Mutating a minibinder against a YbjN domain-containing protein

The target was a YbjN domain-containing protein from Corynebacterium.

Target sequence: MARRSHPAALRIFEAVHAWLRSVRLPVRFGHESFLVTTDHAAVEITYDPYRDALVVHGMWPKEATVDTLERLTNFVDFWNVNRIQPIGYMLTGEDASLGVGCVVHLPDASQCSAEELGDAVDHYLAMVDIFFIEMEHFLPDVCGTTVDHHPYMLRLPTMPIIESPPR

Starting binder: MTQDEALEALQDTVDQAVADGLTPDQVQAIGDQAMREVAAAWEESREGGGDFDMDPDELIRLWHRFQQFLQQVLDALEEAERRQ

Here is the predicted structure of the unmutated complex.
Amino acid sequence: MARRSHPAALRIFEAVHAWLRSVRLPVRFGHESFLVTTDHAAVEITYDPYRDALVVHGMWPKEATVDTLERLTNFVDFWNVNRIQPIGYMLTGEDASLGVGCVVHLPDASQCSAEELGDAVDHYLAMVDIFFIEMEHFLPDVCGTTVDHHPYMLRLPTMPIIESPPR
Amino acid sequence: MTQDEALEALQDTVDQAVADGLTPDQVQAIGDQAMREVAAAWEESREGGGDFDMDPDELIRLWHRFQQFLQQVLDALEEAERRQ
Repeated sequence: MARRSHPAALRIFEAVHAWLRSVRLPVRFGHESFLVTTDHAAVEITYDPYRDALVVHGMWPKEATVDTLERLTNFVDFWNVNRIQPIGYMLTGEDASLGVGCVVHLPDASQCSAEELGDAVDHYLAMVDIFFIEMEHFLPDVCGTTVDHHPYMLRLPTMPIIESPPR
Repeated sequence: MTQDEALEALQDTVDQAVADGLTPDQVQAIGDQAMREVAAAWEESREGGGDFDMDPDELIRLWHRFQQFLQQVLDALEEAERRQ
């Protein structure tokens, strides 16, 4: 008898990975996650077996400044009041560095077919991009310190990241 | 069978497919099928008190380690094709 959460997890990872290959998105591997870069975001895709949810986290590839903090926070609050997903959030790093992330979940992921999982990833990657496109459009003068590479610095508020450095 | 032993067997299967001159798509398909067979054998051994020395989290970790290896192999095959 297979454990319920683990057989579904492997199927889900296989399906999402196959979809990512089919659309030729370059994939890097985190600890039990996929790391993908889009035009507007550093993205981590993972499966939460406790909630049975496929989770897509997007990270803005720029660093916010103190001068932009209030405006970024206001955008995130406005977005969250007016949209169900993705849920936006502010990130604080060491040395007071600031970032913006967003997250979207597909509930009941173990009940989804491979096609439904691929469709969800496709849709959620677009939602993540739209979130950051709208943020930059709303705040066209927002500038931050550019970071050269963001996926290894991604911190997720809901699950710990266990380092698996394929560097 | 430990996670490391399973990974080595999977890597050997992929290495053989490369040595046989198979295309990247064929190597990927063989690797993915080999991983599915390991997962199925693992599930059967858990039901019958089997040979695998892995808990379920270690099986998921094995999958990720193997996919990372497979991607490196596929990248190398694509680079070799570009040089031709």

All structures and binding effects described here came from computation, not measurement.

Mutant 1. We began with D32H+R46K+E47L, all in the binder's second helix. D32 had grazed target R21, R46 had sat near the like-charged target R3, and E47 had no steady partner. Predicted binding was greatly diminished relative to the starting design, our first reference. The complex could not be modelled reliably, and no single mutation could be blamed.

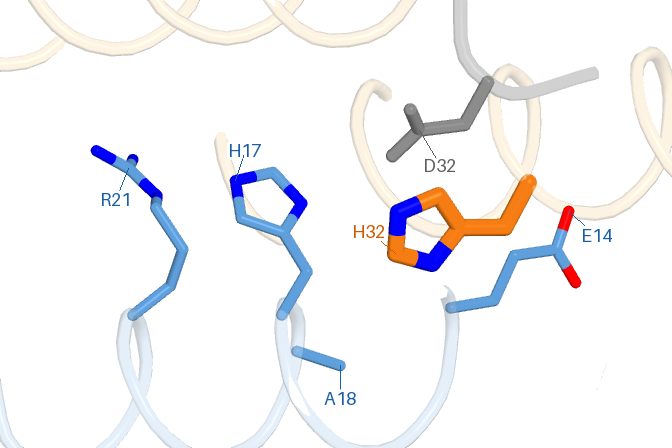
D32H beside target E14, H17, A18 and R21, with the old side chain gray, the new one orange and target residues blue. These views use one predicted model apiece and draw its polar contacts as dashes; the description keeps to bonds found in a majority of the models.

Mutant 2. Next came D32Y alone, replacing that acid at the fringe of target R21. Following this mutation, the binder was predicted to bind less tightly. Its position on the target was uncertain, so contacts offered no explanation.

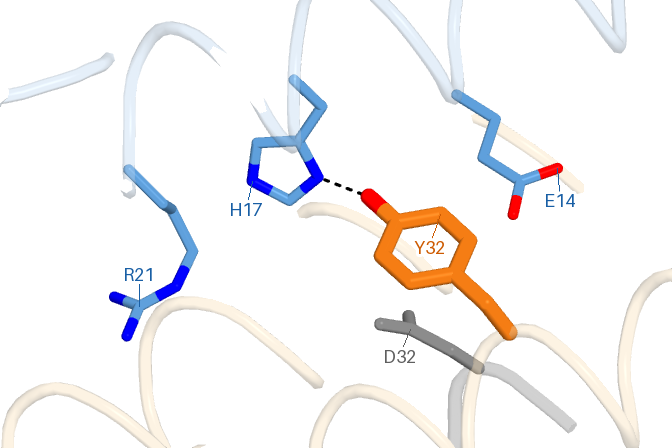
D32Y with target E14, H17 and R21.

Mutant 3. W63F shrank a ring in the third helix that had rested against target L10, F13, E14, H17 and F34. Modelled with the target, this variant was seemingly a weaker binder. No dependable arrangement emerged; perhaps the starting interface relied on tryptophan's broad surface.

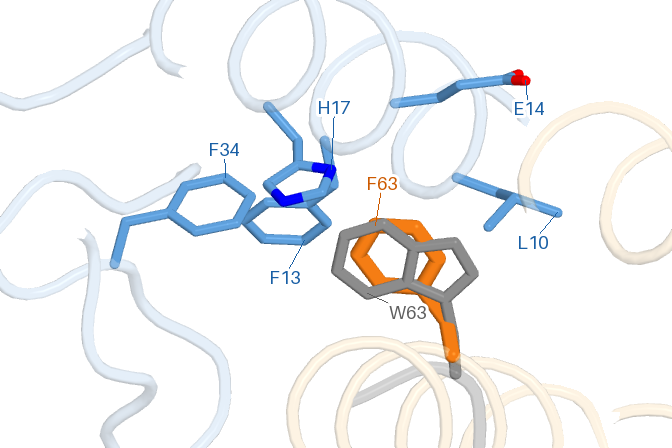
W63F with target L10, F13, E14, H17 and F34.

Mutant 4. R46Q+W63L+Q67F removed the charge near target R3, replaced the same tryptophan, and changed a glutamine lying against target H17 and F29. With these in place, the binder was predicted to underperform the reference badly. Again the model was too uncertain to read, and the starting design remained the reference.

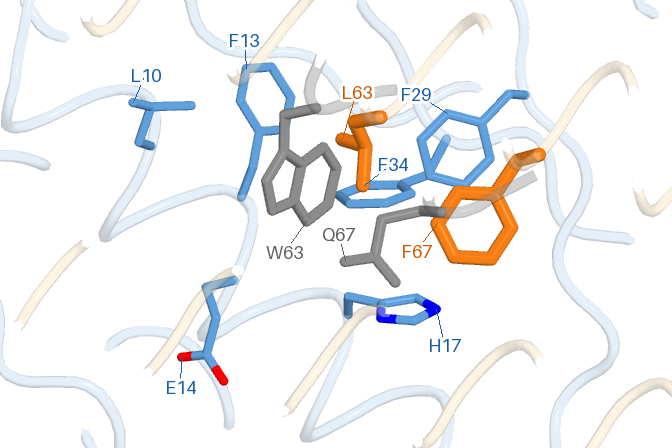
W63L+Q67F with target L10, F13, E14, H17, F29 and F34.

Mutant 5. Here we examined D32Y+R46Q+Q71D. The old residues had, respectively, skimmed target R21, neighbored target R3 and brushed target F29. Predicted binding was enhanced, and this became the reference. Binder Y32 lay against target E14 and H17, hydrogen-bonding to the histidine. Binder D71 also hydrogen-bonded to H17, contacted F29 and formed a salt bridge with R21, while Q46 had no lasting contact. Elsewhere, binder R36 paired with target E14, and binder W63 left target H17 and F34. The new polar network probably helped, though no mutation could take sole credit: D32Y by itself had been unfavorable.

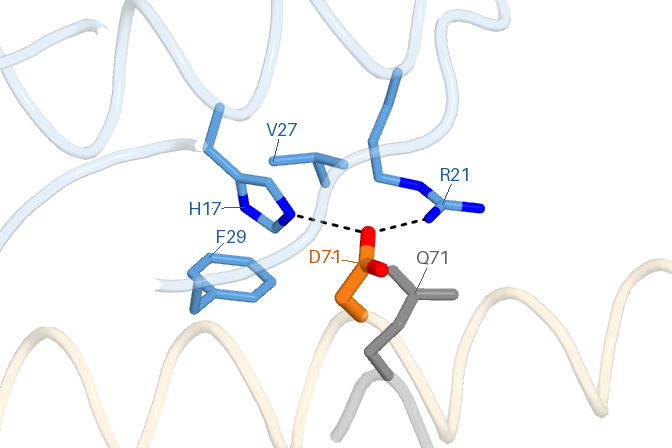
Q71D with target H17, R21, V27 and F29.

Mutant 6. W63F returned in this new background, where the tryptophan touched target L10, F13 and E14. Following the mutation, the binder was predicted to bind far more tightly, and it became the reference. Phenylalanine kept the same partners, although binder I60 lost touch with target F13. The contacts did not explain so large a gain. Possibly the smaller ring fitted better once Y32 and D71 held target H17. The same mutation had given opposite results in two backgrounds.

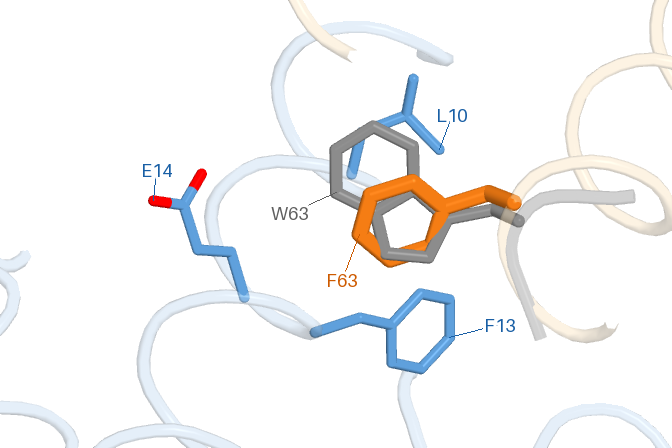
W63F with target L10, F13 and E14.

Mutant 7. D71M replaced the third-helix aspartate that hydrogen-bonded to target H17, paired with R21 and touched F29. The modelled variant was seemingly a much weaker binder. Methionine lay against target H17, R28, F29 and F34, but the binder shifted, and its F63 and H64 both left target F13. Greasy contact apparently could not replace the carboxylate's polar anchoring.

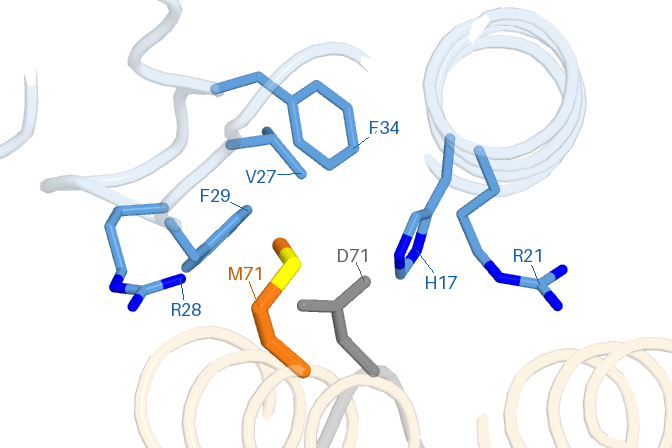
D71M with target H17, R21, V27, R28, F29 and F34.

Mutant 8. Y32F removed just the hydroxyl from a ring that rested on target E14 and H17 and hydrogen-bonded to H17. With it in place, the binder was predicted to fall far short of the reference. Phenylalanine still covered both residues and reached target A18, but the hydrogen bond was gone. In this background, that bond probably mattered more than extra packing.

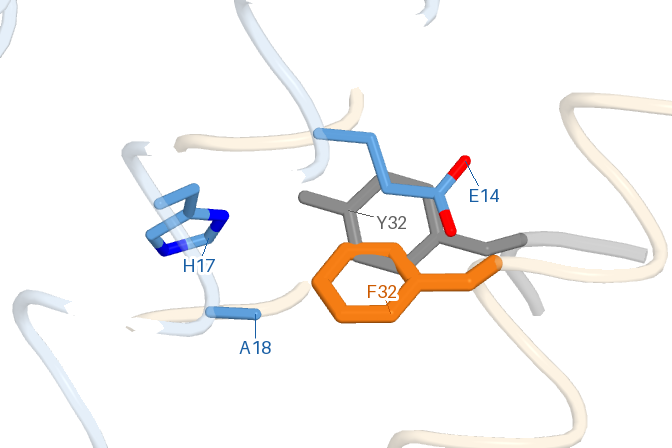
Y32F with target E14, H17 and A18.

Mutant 9. We then examined R36E, reversing a second-helix charge that had formed a salt bridge with target E14. Predicted binding was sharply diminished. The new glutamate sat close to E14, so attraction had presumably become repulsion.

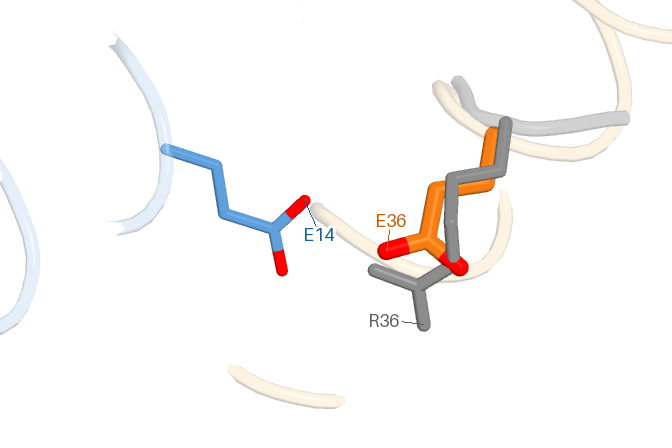
R36E with target E14.

Mutant 10. H64F changed a third-helix histidine that leaned on target F13 and E32. Following this mutation, the binder was expected to bind more tightly, and it became the reference. Phenylalanine kept those partners and added target H31, S33 and F34, while binder I60 regained target F13. The larger, less polar ring likely filled the space between the target's helix and loop more fully.

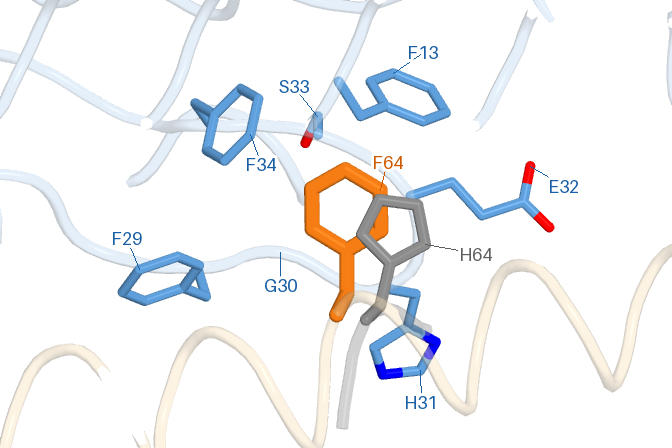
H64F with target F13, F29, G30, H31, E32, S33 and F34.

Mutant 11. Q67N+D71T+E78R altered the third helix. Q67 and D71 had both hydrogen-bonded to target H17 and touched F29; D71 had also paired with target R21, and E78 with R21 and R24. The modelled variant was seemingly a far weaker binder. N67 still touched H17 and F29, T71 kept only F29, and R78 found no stable partner. Losing those hydrogen bonds and salt bridges was the likely cause, though the individual costs could not be separated.

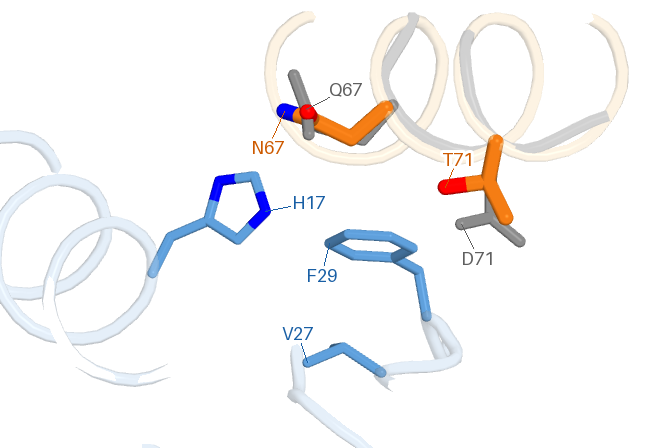
D71T+Q67N with target H17, V27 and F29, the old binder overlaid on the new pose.

Mutant 12. L74Q put a polar amide where a third-helix leucine had nestled against target R21. With it in place, the binder was predicted to trail the reference by a wide margin. Glutamine still touched R21, but binder I60 lost target F13 and binder F64 lost target H31. Leucine may have suited the arginine's hydrocarbon stem better, steadying the helix.

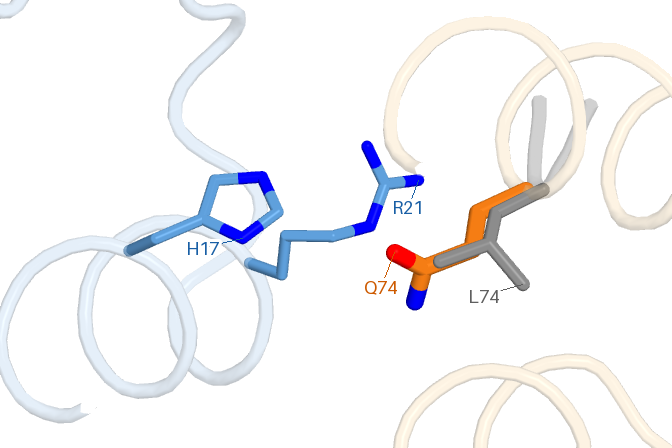
L74Q with target H17 and R21.

Mutant 13. Here we examined Q68R, at a third-helix glutamine adjoining target F29. Predicted binding was essentially unaffected, and the reference stayed. Arginine made the same contact, suggesting that either long side chain could serve.

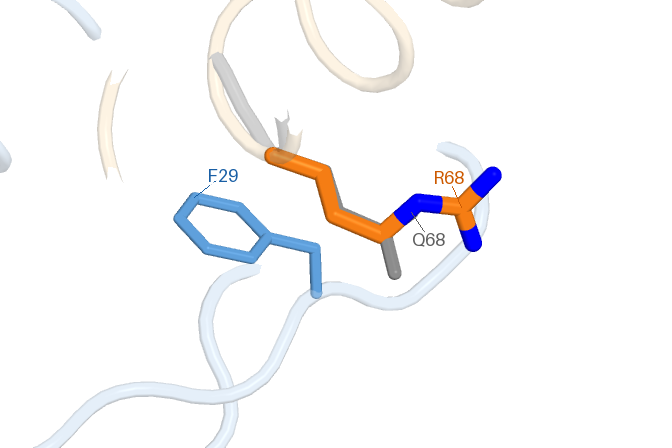
Q68R with target F29.

Mutant 14. D71K reversed the charge of the aspartate engaging target H17, R21 and F29. Following this mutation, the binder was predicted to bind much less tightly. No trustworthy placement was found. Lysine would plausibly repel R21 and, like methionine and threonine, lacked the carboxylate.

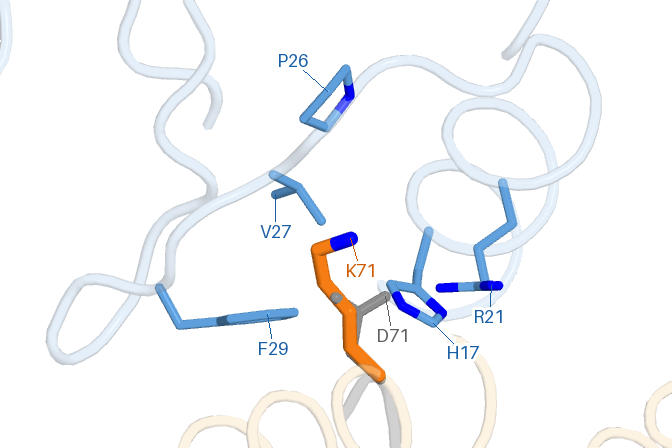
D71K with target H17, R21, P26, V27 and F29, the variant overlaid on the earlier design's pose.

Mutant 15. A39K+R61M+D71Y replaced that aspartate again, along with A39 and R61, which had only glanced off target L10 and H31, respectively. The modelled variant was seemingly a much weaker binder. It docked differently, with K39 at target P160, I161 and I162, M61 at target E14 and H17, and Y71 at target R4 and E32. Losing the aspartate anchor may have contributed, but the mutations were not tested separately.

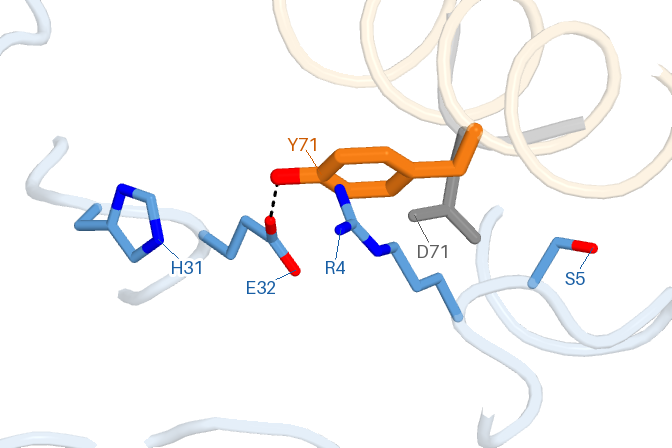
D71Y with target R4, S5, H31 and E32, the old binder overlaid on the new pose.

The best design overall was mutant 10, carrying D32Y+R46Q+W63F+H64F+Q71D. Its interface was modelled with confidence, and its predicted binding far exceeded that of the start.

Final binder: MTQDEALEALQDTVDQAVADGLTPDQVQAIGYQAMREVAAAWEESQEGGGDFDMDPDELIRLFFRFQQFLDQVLDALEEAERRQ

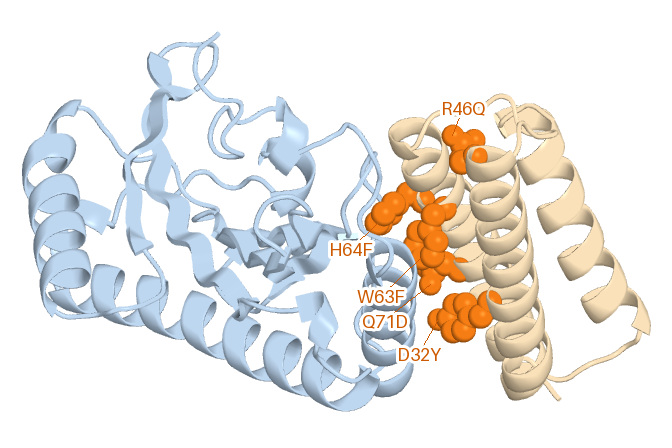
The final complex, with the target pale blue, the binder pale orange and side chains differing from the start as orange spheres.

The predictions favored a nonpolar patch beside a precise polar network. Binder L59, I60, F63 and F64 together covered target L10 and F13, with F64 reaching the H31–F34 stretch. Phenylalanine suited position 64, and suited 63 once the polar network was present. Target H17 took hydrogen bonds from binder Y32, Q67 and D71. Charges were best complemented: binder R36 against target E14, and binder D71, D75 and E78 against target R21, with E78 also reaching R24. Binder position 74 favored leucine over glutamine, whereas 68 tolerated glutamine or arginine.

The changes to avoid, by these predictions, were replacing D71, removing the Y32 hydroxyl, making L74 polar and placing like charges opposite target E14 or R21. Extra packing did not appear to repay a lost hydrogen bond or salt bridge.